A nanobody against Sphingomonas homogentisate 1,2-dioxygenase

The surface covered by this nanobody had two parts: a largely hydrophobic helix with the loop leading into it, and an exposed strand beside a small polar loop. Both belonged to the target, homogentisate 1,2-dioxygenase from Sphingomonas, shown here as what may be a single domain. All structures and binding outcomes below were predicted by computation, and none was measured.

Target sequence: MLLLALLLGQAVPAPAPQPAPTPAPCTAMAGLPAALAAWTLPGQGSPGDLTRPVVLRSLTPEGQAKLDARPPVKTVADALALLNATPEPAQSGGVARIGFRIDRAGTYGIALDQPGWIEVAPKDGSALTSVAHGHGPECSTIRKIVRFDLQPGLYVLRLSKLTKPQAKVMLVAGE

Starting nanobody: DVQLVESGGGLVQPGGSLRLSCAASESISFFLILAWYRQGPGEQRELVAVIMRDETAVYADSVKGRFTISRDNAKNMVYLLMSNLRPEDTAVYYCNRGRREPWGQGTQVTVSS

Predicted structure:
């Protein structure tokens, strides 16, 4: 009701800078562009293949560092120790990461379902400069998309300053 | 809550093979560890195989070389391929996201001549 009144009652833009109006209530998510259509598919991502959505556990930077410092899991005993030491998800300020592969050079986007920092780096290299960024489509759960020019190779996606205990991400091919 | 449903068990002769499946109701990419357990008659549940998110797999000594764990995140599936089955492999097999409630009903594997 208040949002409808704001949409119907606006007559003239104010001359001073103003915050963006409250978005209208969403009625459907069925209108995603074809390049983003996979975003609505349940539970499909896999390691190394981010062309479908992946849900990552958000960890505190400390919790991530403790996992990184553990020896490789080689035995059942190692696996049991990891199970007992797995950190709880971070409620805010968390980090997440996942490796992925690019087979063809091109512009690729990283779609993310929340505020946060998106960094992409070659596996053995420094973070890349993004070539574009923006919000996801209106009425979608995509909060932001950040784009990079990538060559074939192995990459690491790093997320930081996450605001939820889990993060949904997807790689979007350029177009 | 995540639901994990086991299937693919049955009766098989010694030396035979079975593939167990575990269907998840939500994305399995969230979990750092996915595992198969088994519980024989009158025994406690024991860890059989583990698969990590990076697909690193580890096995109990009793099944190493005979069992293969795998995951298909696109289908939200975890598998246990069991080969060269022995009578001592007779158990109810459970899939779990790291020894946490709730447990599924499991799937019975019976190896008998």
């Amino acid at each position: 009701m208040l949002l409808l009144a704001l949409l119907l009652g606006q007559a003239v833009p104010a001359p001073a800078p103003q915050p963006a109006p409250t978005p209208a209530p969403c009625t459907a998510m069925a209108g995603l562009p074809a390049a983003l259509a996979a975003w609505t598919l349940p539970g499909q991502g896999s390691p190394g293949d981010l062309t479908r959505p992946v849900v990552l556990r958000s960890l505190t930077p400390e919790g991530q560092a403790k996992l990184d410092a553990r020896p490789p899991v080689k035995t059942v005993a190692d696996a049991l120790a990891l199970l007992n030491a797995t950190p709880e998800p971070a409620q805010s300020g968390g980090v997440a990461r996942i490796g992925f592969r690019i087979d063809r050079a091109g512009t690729y986007g990283i779609a993310l379902d929340q505020p946060g920092w998106i960094e992409v780096a070659p596996k053995d290299g420094s973070a890349l400069t993004s070539v574009a960024h923006g919000h996801g489509p209106e009425c979608s759960t995509i909060r932001k998309i950040v784009r990079f020019d990538l060559q074939p190779g192995l990459y690491v996606l790093r997320l930081s300053k996450l605001t939820k205990p889990q993060a949904k991400v997807m790689l979007v091919a350029g177009e | 809550d995540v639901q994990l449903v086991e299937s693919g068990g049955g009766l098989v002769q010694p030396g035979g093979s079975l593939r167990l499946s575990c269907a998840a109701s939500e994305s399995i990419s969230f979990f750092l560890i996915l595992a198969w357990y088994r519980q024989g008659p009158g025994e406690q549940r024991e860890l059989v195989a583990v698969i990590m998110r990076d697909e690193t797999a580890v096995y109990a000594d009793s099944v190493k070389g005979r069992f293969t764990i795998s995951r298909d995140n696109a289908k939200n599936m975890v598998y246990l391929l069991m080969s060269n089955l022995r009578p001592e492999d007779t158990a109810v097999y459970y899939c779990n996201r790291g020894r946490r409630e709730p447990w599924g009903q499991g799937t019975q594997v019976t190896v008998s001549s």

Numbering runs sequentially along each chain and follows no antibody scheme. At the start, binder I33, L47, V50 and M52 lay against the target helix spanning V76 to L83, and binder V58 met its approach loop. Binder S29 and F30 hydrogen-bonded to the strand backbone at target V55, while framework residues N73 and A74 reached the target loop from Q44 to S46. Each variant was made from the best design so far, called the working design, and compared with it.

V58→I, in CDR2, scored about level with the starting design and was not kept. Isoleucine covered target V73, K74, T75 and V76 just as valine had, although binder M52 lost target L82. The site seemed to accept an extra methyl group without rewarding it.

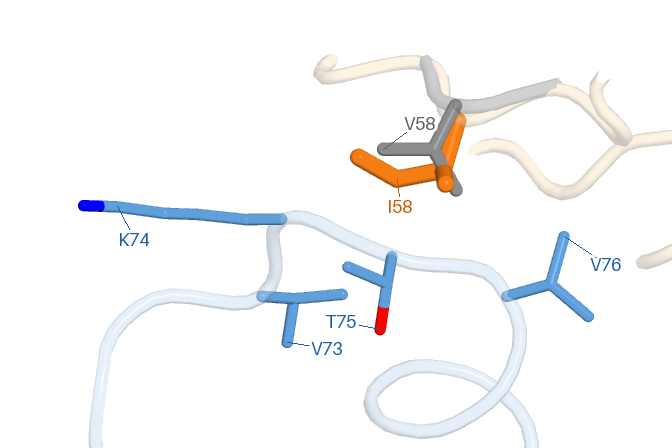
V58→I beside target V73 to V76, with the old binder laid onto the new pose, the old side chain gray, the new one orange and target residues blue. Here and below, any dashes link polar atoms that lie close in one sampled model; the description keeps to bonds found in a majority of the models.

V58→S gave a far poorer predicted binder. Where valine had rested on target V73 to V76, the serine variant could not be placed reliably at all. A small hydroxyl side chain probably offered too little nonpolar surface for this patch.

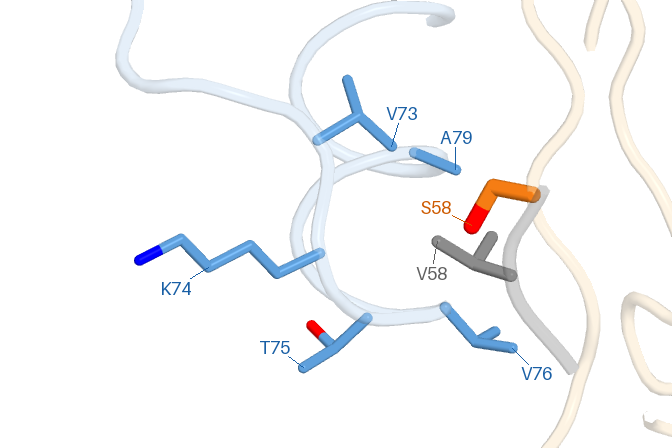
V58→S with target V73 to V76 and A79.

L32→I, in CDR1, scored above the working design and replaced it. Leucine had only grazed target L67 and T86, and isoleucine added a similarly faint touch on L82. Such marginal contacts explain little, though branching nearer the backbone may have helped shape the loop.

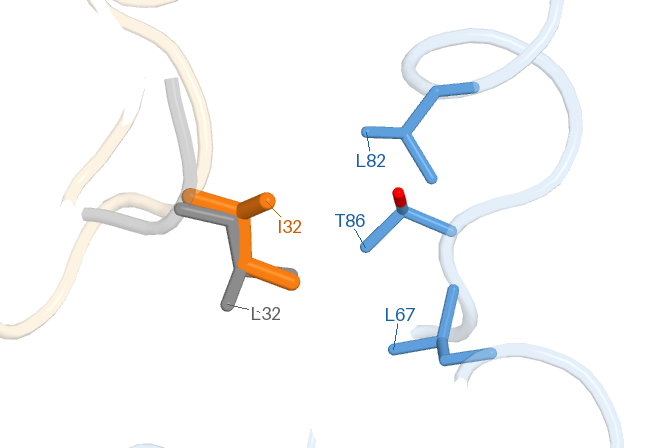
L32→I with target L67, L82 and T86.

T56→V, in CDR2, left predicted binding essentially unchanged and was set aside. Both side chains merely brushed target V73, so exchanging a hydroxyl for a methyl group apparently mattered little at this edge.

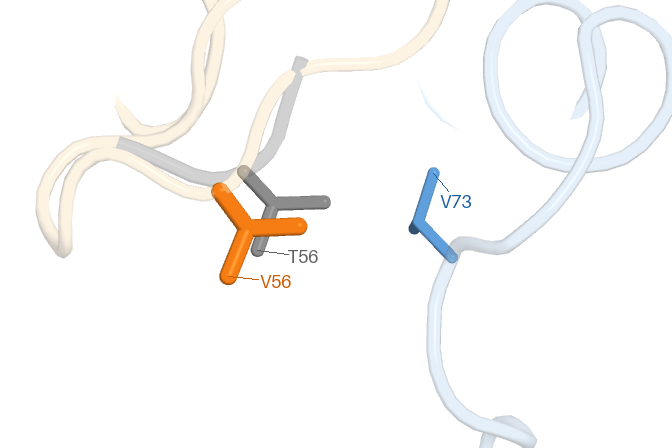
T56→V beside target V73.

With I33→F, in CDR1, the nanobody was a poorer predicted binder. Isoleucine had touched target A79, L82 and L83 on one face of the helix, whereas phenylalanine missed L82. The flat ring may have fitted that face less well, and gains elsewhere, including binder R99 against target L83, did not compensate.

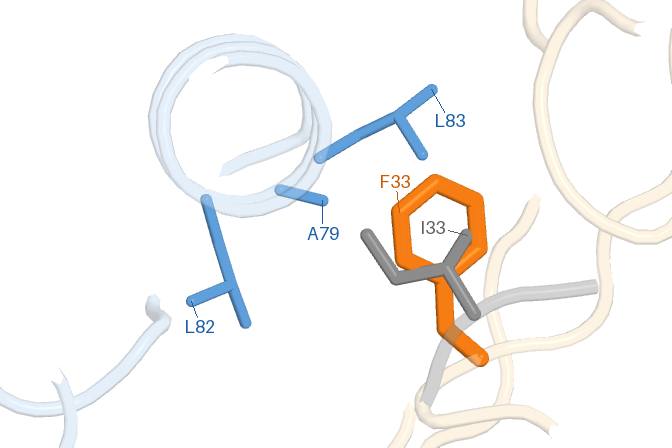
I33→F against target A79, L82 and L83.

V58→N scored far below the working design. Valine's seat on target V73 to V76 gave way to an uncertain binding arrangement. As with serine, a polar group seemed ill suited to a patch flanked by two target valines.

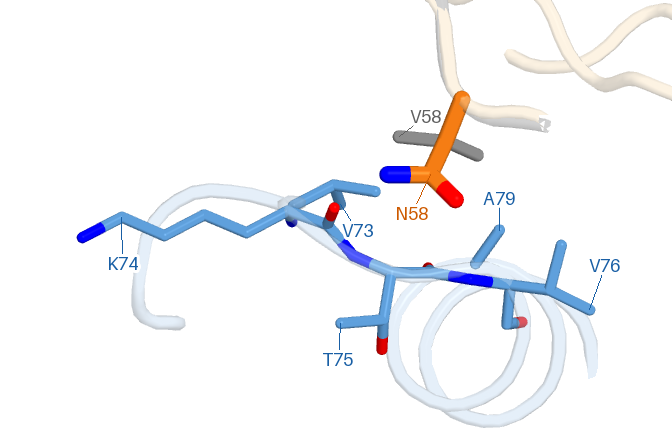
V58→N, laid onto the earlier design's pose, with target V73 to V76 and A79.

S27→G and I33→V, made together in CDR1, produced a poorer predicted binder. Binder position 27 left target V55 and only skimmed Q44, while the shorter valine at 33 held target L82 and L83 but no longer reached A79. Both edits removed packing, so neither could be blamed alone.

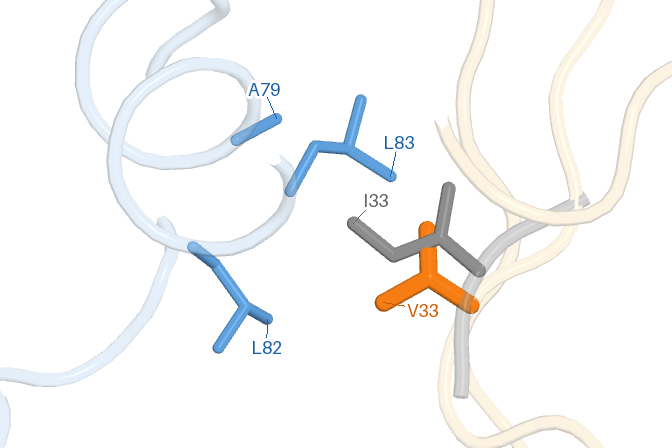
I33→V against target A79, L82 and L83.

R53→G, in CDR2, scored below the working design. Arginine had lightly touched target P47, L56 and R97. Glycine remained near only P47, and binder I33 lost target A79. The cost may have come from lost reach or from a more flexible loop.

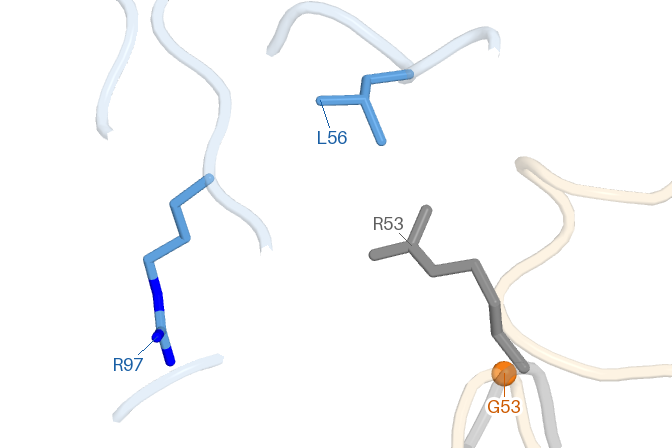
R53→G with target L56 and R97.

The CDR1 edit F31→L made a poorer predicted binder. Either residue only grazed target R57, so the direct contacts did not explain the result. Binder I33 again lost target A79, suggesting that the ring had helped support the loop.

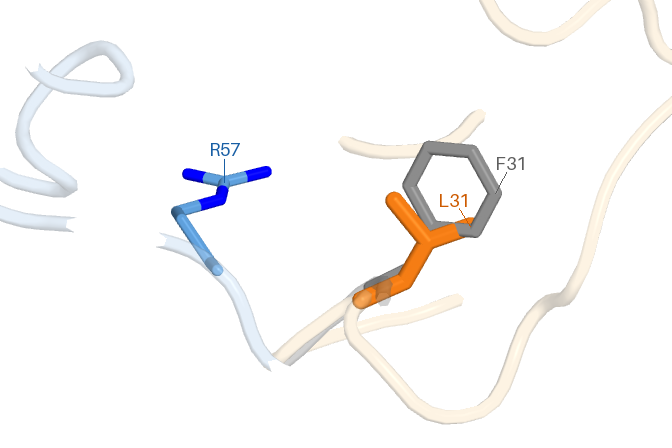
F31→L beside target R57.

V58→Y scored far below the working design. Valine's contacts with target V73 to V76 had no dependable counterpart, because the modelled placement became uncertain. Tyrosine was probably too bulky, and taken together the substitutions here pointed to a need for a compact, branched, nonpolar side chain.

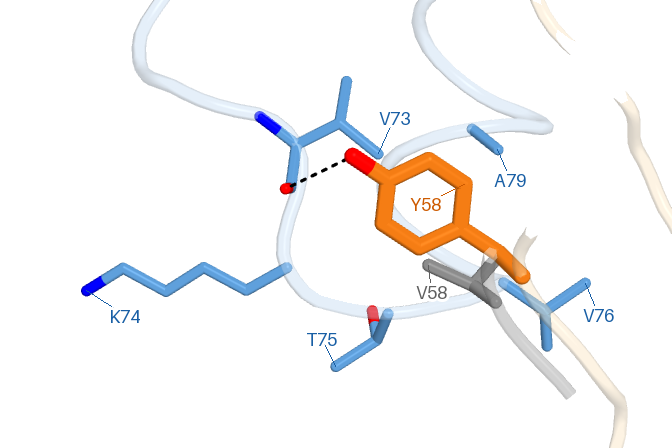
V58→Y with target V73 to V76 and A79.

R99→V, in CDR3, yielded a better predicted binder and joined L32→I in the working design. Arginine had scarcely reached target L83, whereas valine settled against both L83 and N84. A short hydrophobic side chain plausibly suited this end of the helix better than a long charged one. Binder I32 also gained packing against target T86, although binder R100 lost its salt bridge to target E88.

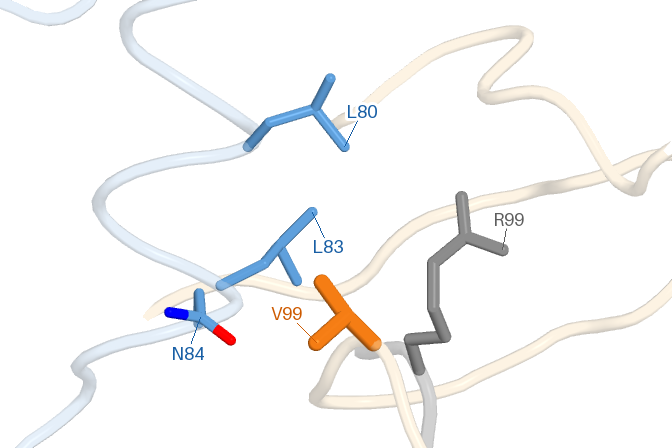
R99→V with target L80, L83 and N84.

S29→N, in CDR1, scored far below the new working design. Serine had hydrogen-bonded to the backbone of target V55, but asparagine bonded to and lay against target Q44 instead. Binder V99 lost target L83, and binder I32 shifted from target T86 to L67. With its neighbors unchanged, the longer side chain apparently gave up a strand anchor for an inadequate substitute.

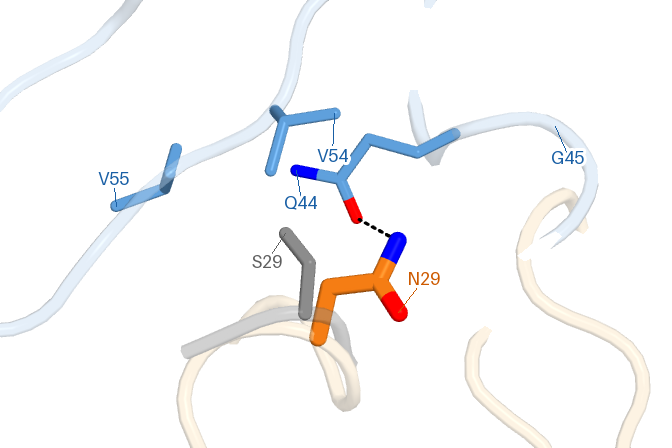
S29→N with target Q44, G45, V54 and V55.

After M52→L, in CDR2, the nanobody was a poorer predicted binder. Methionine had spanned target V73 and L82, while leucine reached only V73. Binder I32, L47 and V99 also lost contacts. The longer, flexible chain seemed better able to bridge the target's loop and helix.

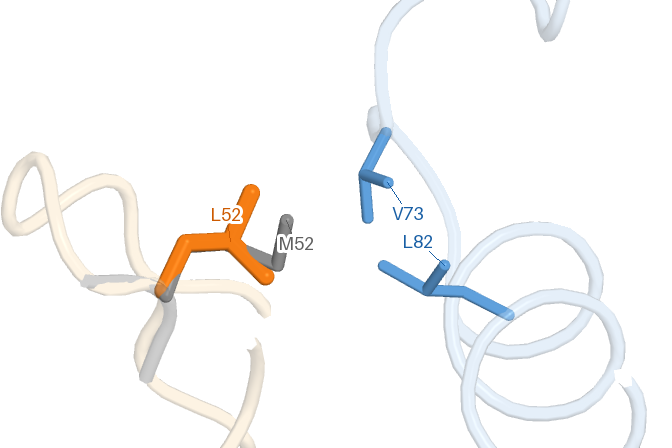
M52→L with target V73 and L82.

F30→L, in CDR1, scored below the working design. Leucine kept phenylalanine's contacts with target V55 and Q166 but lost R57 and the backbone hydrogen bond to V55. Binder I32 and V99 also slipped from target T86 and L83, respectively. In this version of the loop, the ring may have helped hold the backbone against the strand.

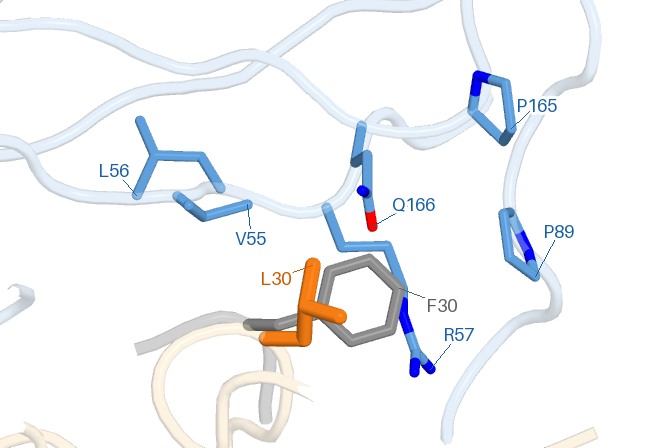
F30→L with target V55, L56, R57 and Q166 among the residues drawn.

The pair I33→P and T56→I gave a far poorer predicted binder. Proline retained only target L83 on the helix, and binder position 56 lost its faint touch on target V73. CDR1 rearranged, with binder F30 leaving target R57 and Q166, losing its backbone bond to V55 and meeting P47. Proline restricts the backbone and lacks an amide hydrogen, which could explain this, but its effect was not isolated.

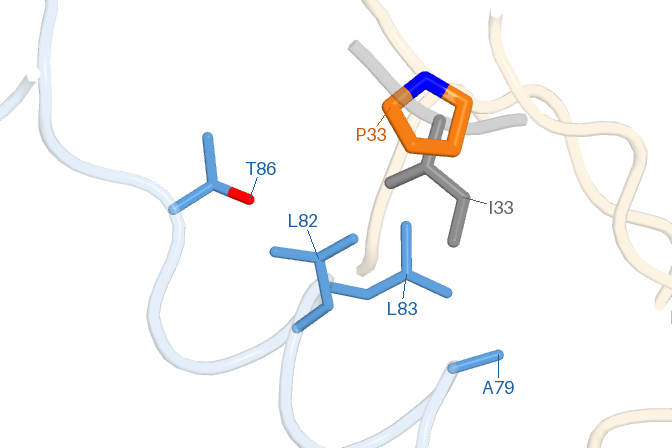
I33→P with target A79, L82, L83 and T86.

R53→N scored below the working design. In that design arginine hydrogen-bonded to the backbone of target R97, whereas asparagine merely brushed P47. Binder V99 lost target L83, and the return of the salt bridge from binder R100 to target E88 was not enough. Like glycine, asparagine was probably too short.

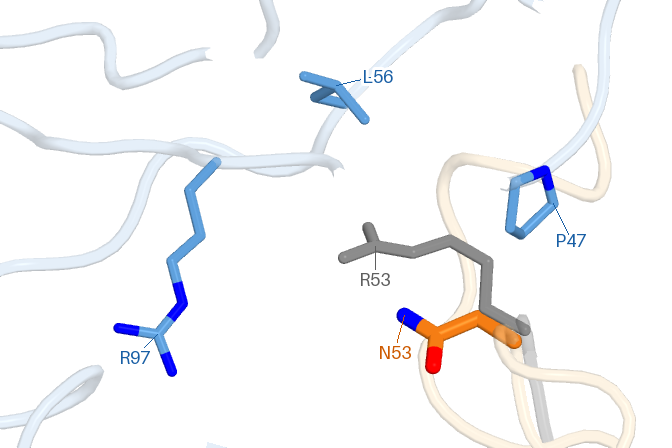
R53→N with target P47, L56 and R97.

I33→M made a far poorer predicted binder. Methionine touched target A79, L82 and L83 just as isoleucine had, but binder A35 and L47 lost target L83, and binder M52 lost target L82. The longer chain may have kept its own contacts while crowding its neighbors off the helix.

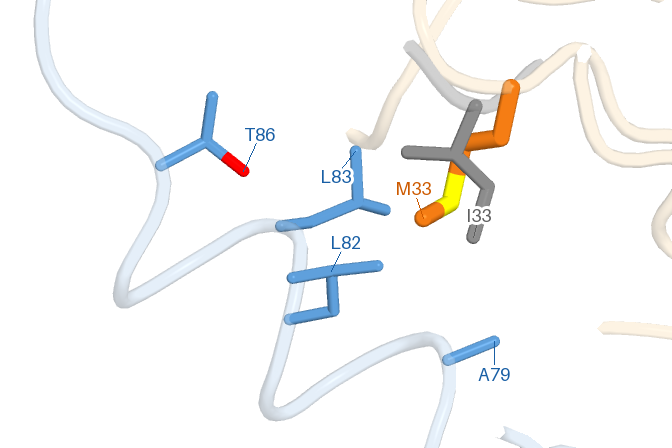
I33→M with target A79, L82, L83 and T86.

S29→N and F30→L, made together, scored above the working design, and both were kept. Asparagine traded serine's bond to target V55 for hydrogen bonds to the backbone of G43 and G45, and it nestled against P47 and V54. Leucine lacked phenylalanine's backbone bond but covered target V55, R57 and Q166 and added L56. Binder N73 gained a backbone hydrogen bond to target Q44, while some packing elsewhere was lost. Each edit alone had scored below this same working design, so the benefit depended on the pair. Perhaps the smaller leucine let the loop settle where asparagine could reach the target's backbone.

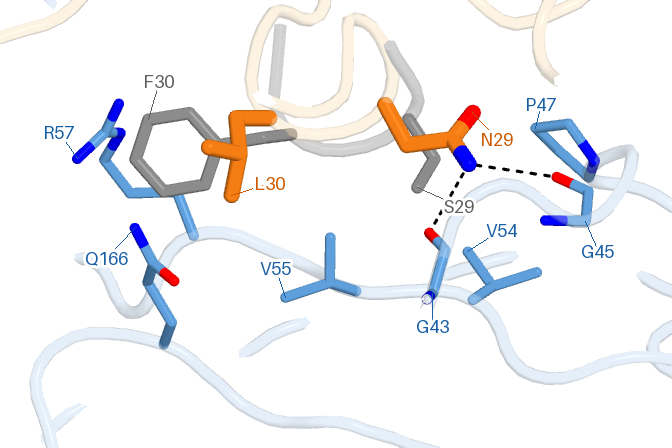
S29→N and F30→L with target G43, G45, P47, V54, V55, R57 and Q166.

This variant, carrying S29→N, F30→L, L32→I and R99→V, was the best overall. It was a far better predicted binder than the start, with a confidently modelled interface.

Final nanobody: DVQLVESGGGLVQPGGSLRLSCAASESINLFIILAWYRQGPGEQRELVAVIMRDETAVYADSVKGRFTISRDNAKNMVYLLMSNLRPEDTAVYYCNRGVREPWGQGTQVTVSS

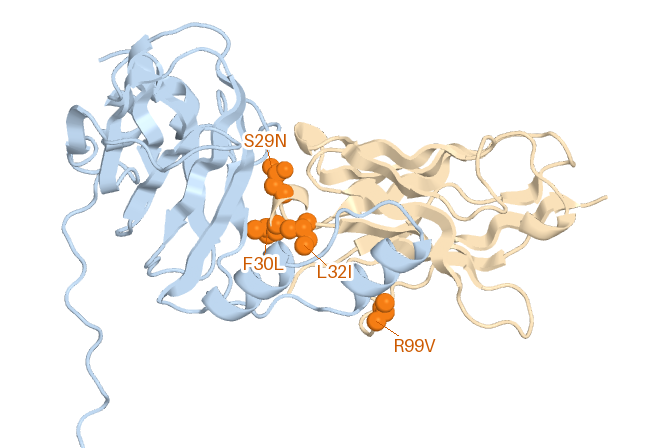
The whole final complex, with the target pale blue, the binder pale orange and side chains that differ from the start as orange spheres.

On the target's helix and its approach loop, the predictions favored closely fitted aliphatic side chains: isoleucine at binder position 33, methionine at 52, valine or isoleucine at 58, and valine at 99. On the strand and polar loop, they favored asparagine at binder position 29 for backbone hydrogen bonds and leucine at 30 for packing, provided the two came together. Around these sites, they preferred binder F31, I32 and the long R53, while position 56 accepted threonine or valine.

The predictions argued most strongly against serine, asparagine or tyrosine at binder position 58, methionine at 33, and asparagine at 29 without its partner. They also disfavored a ring at 33, leucine at 30 on its own, and shorter side chains at 31, 52 and 53.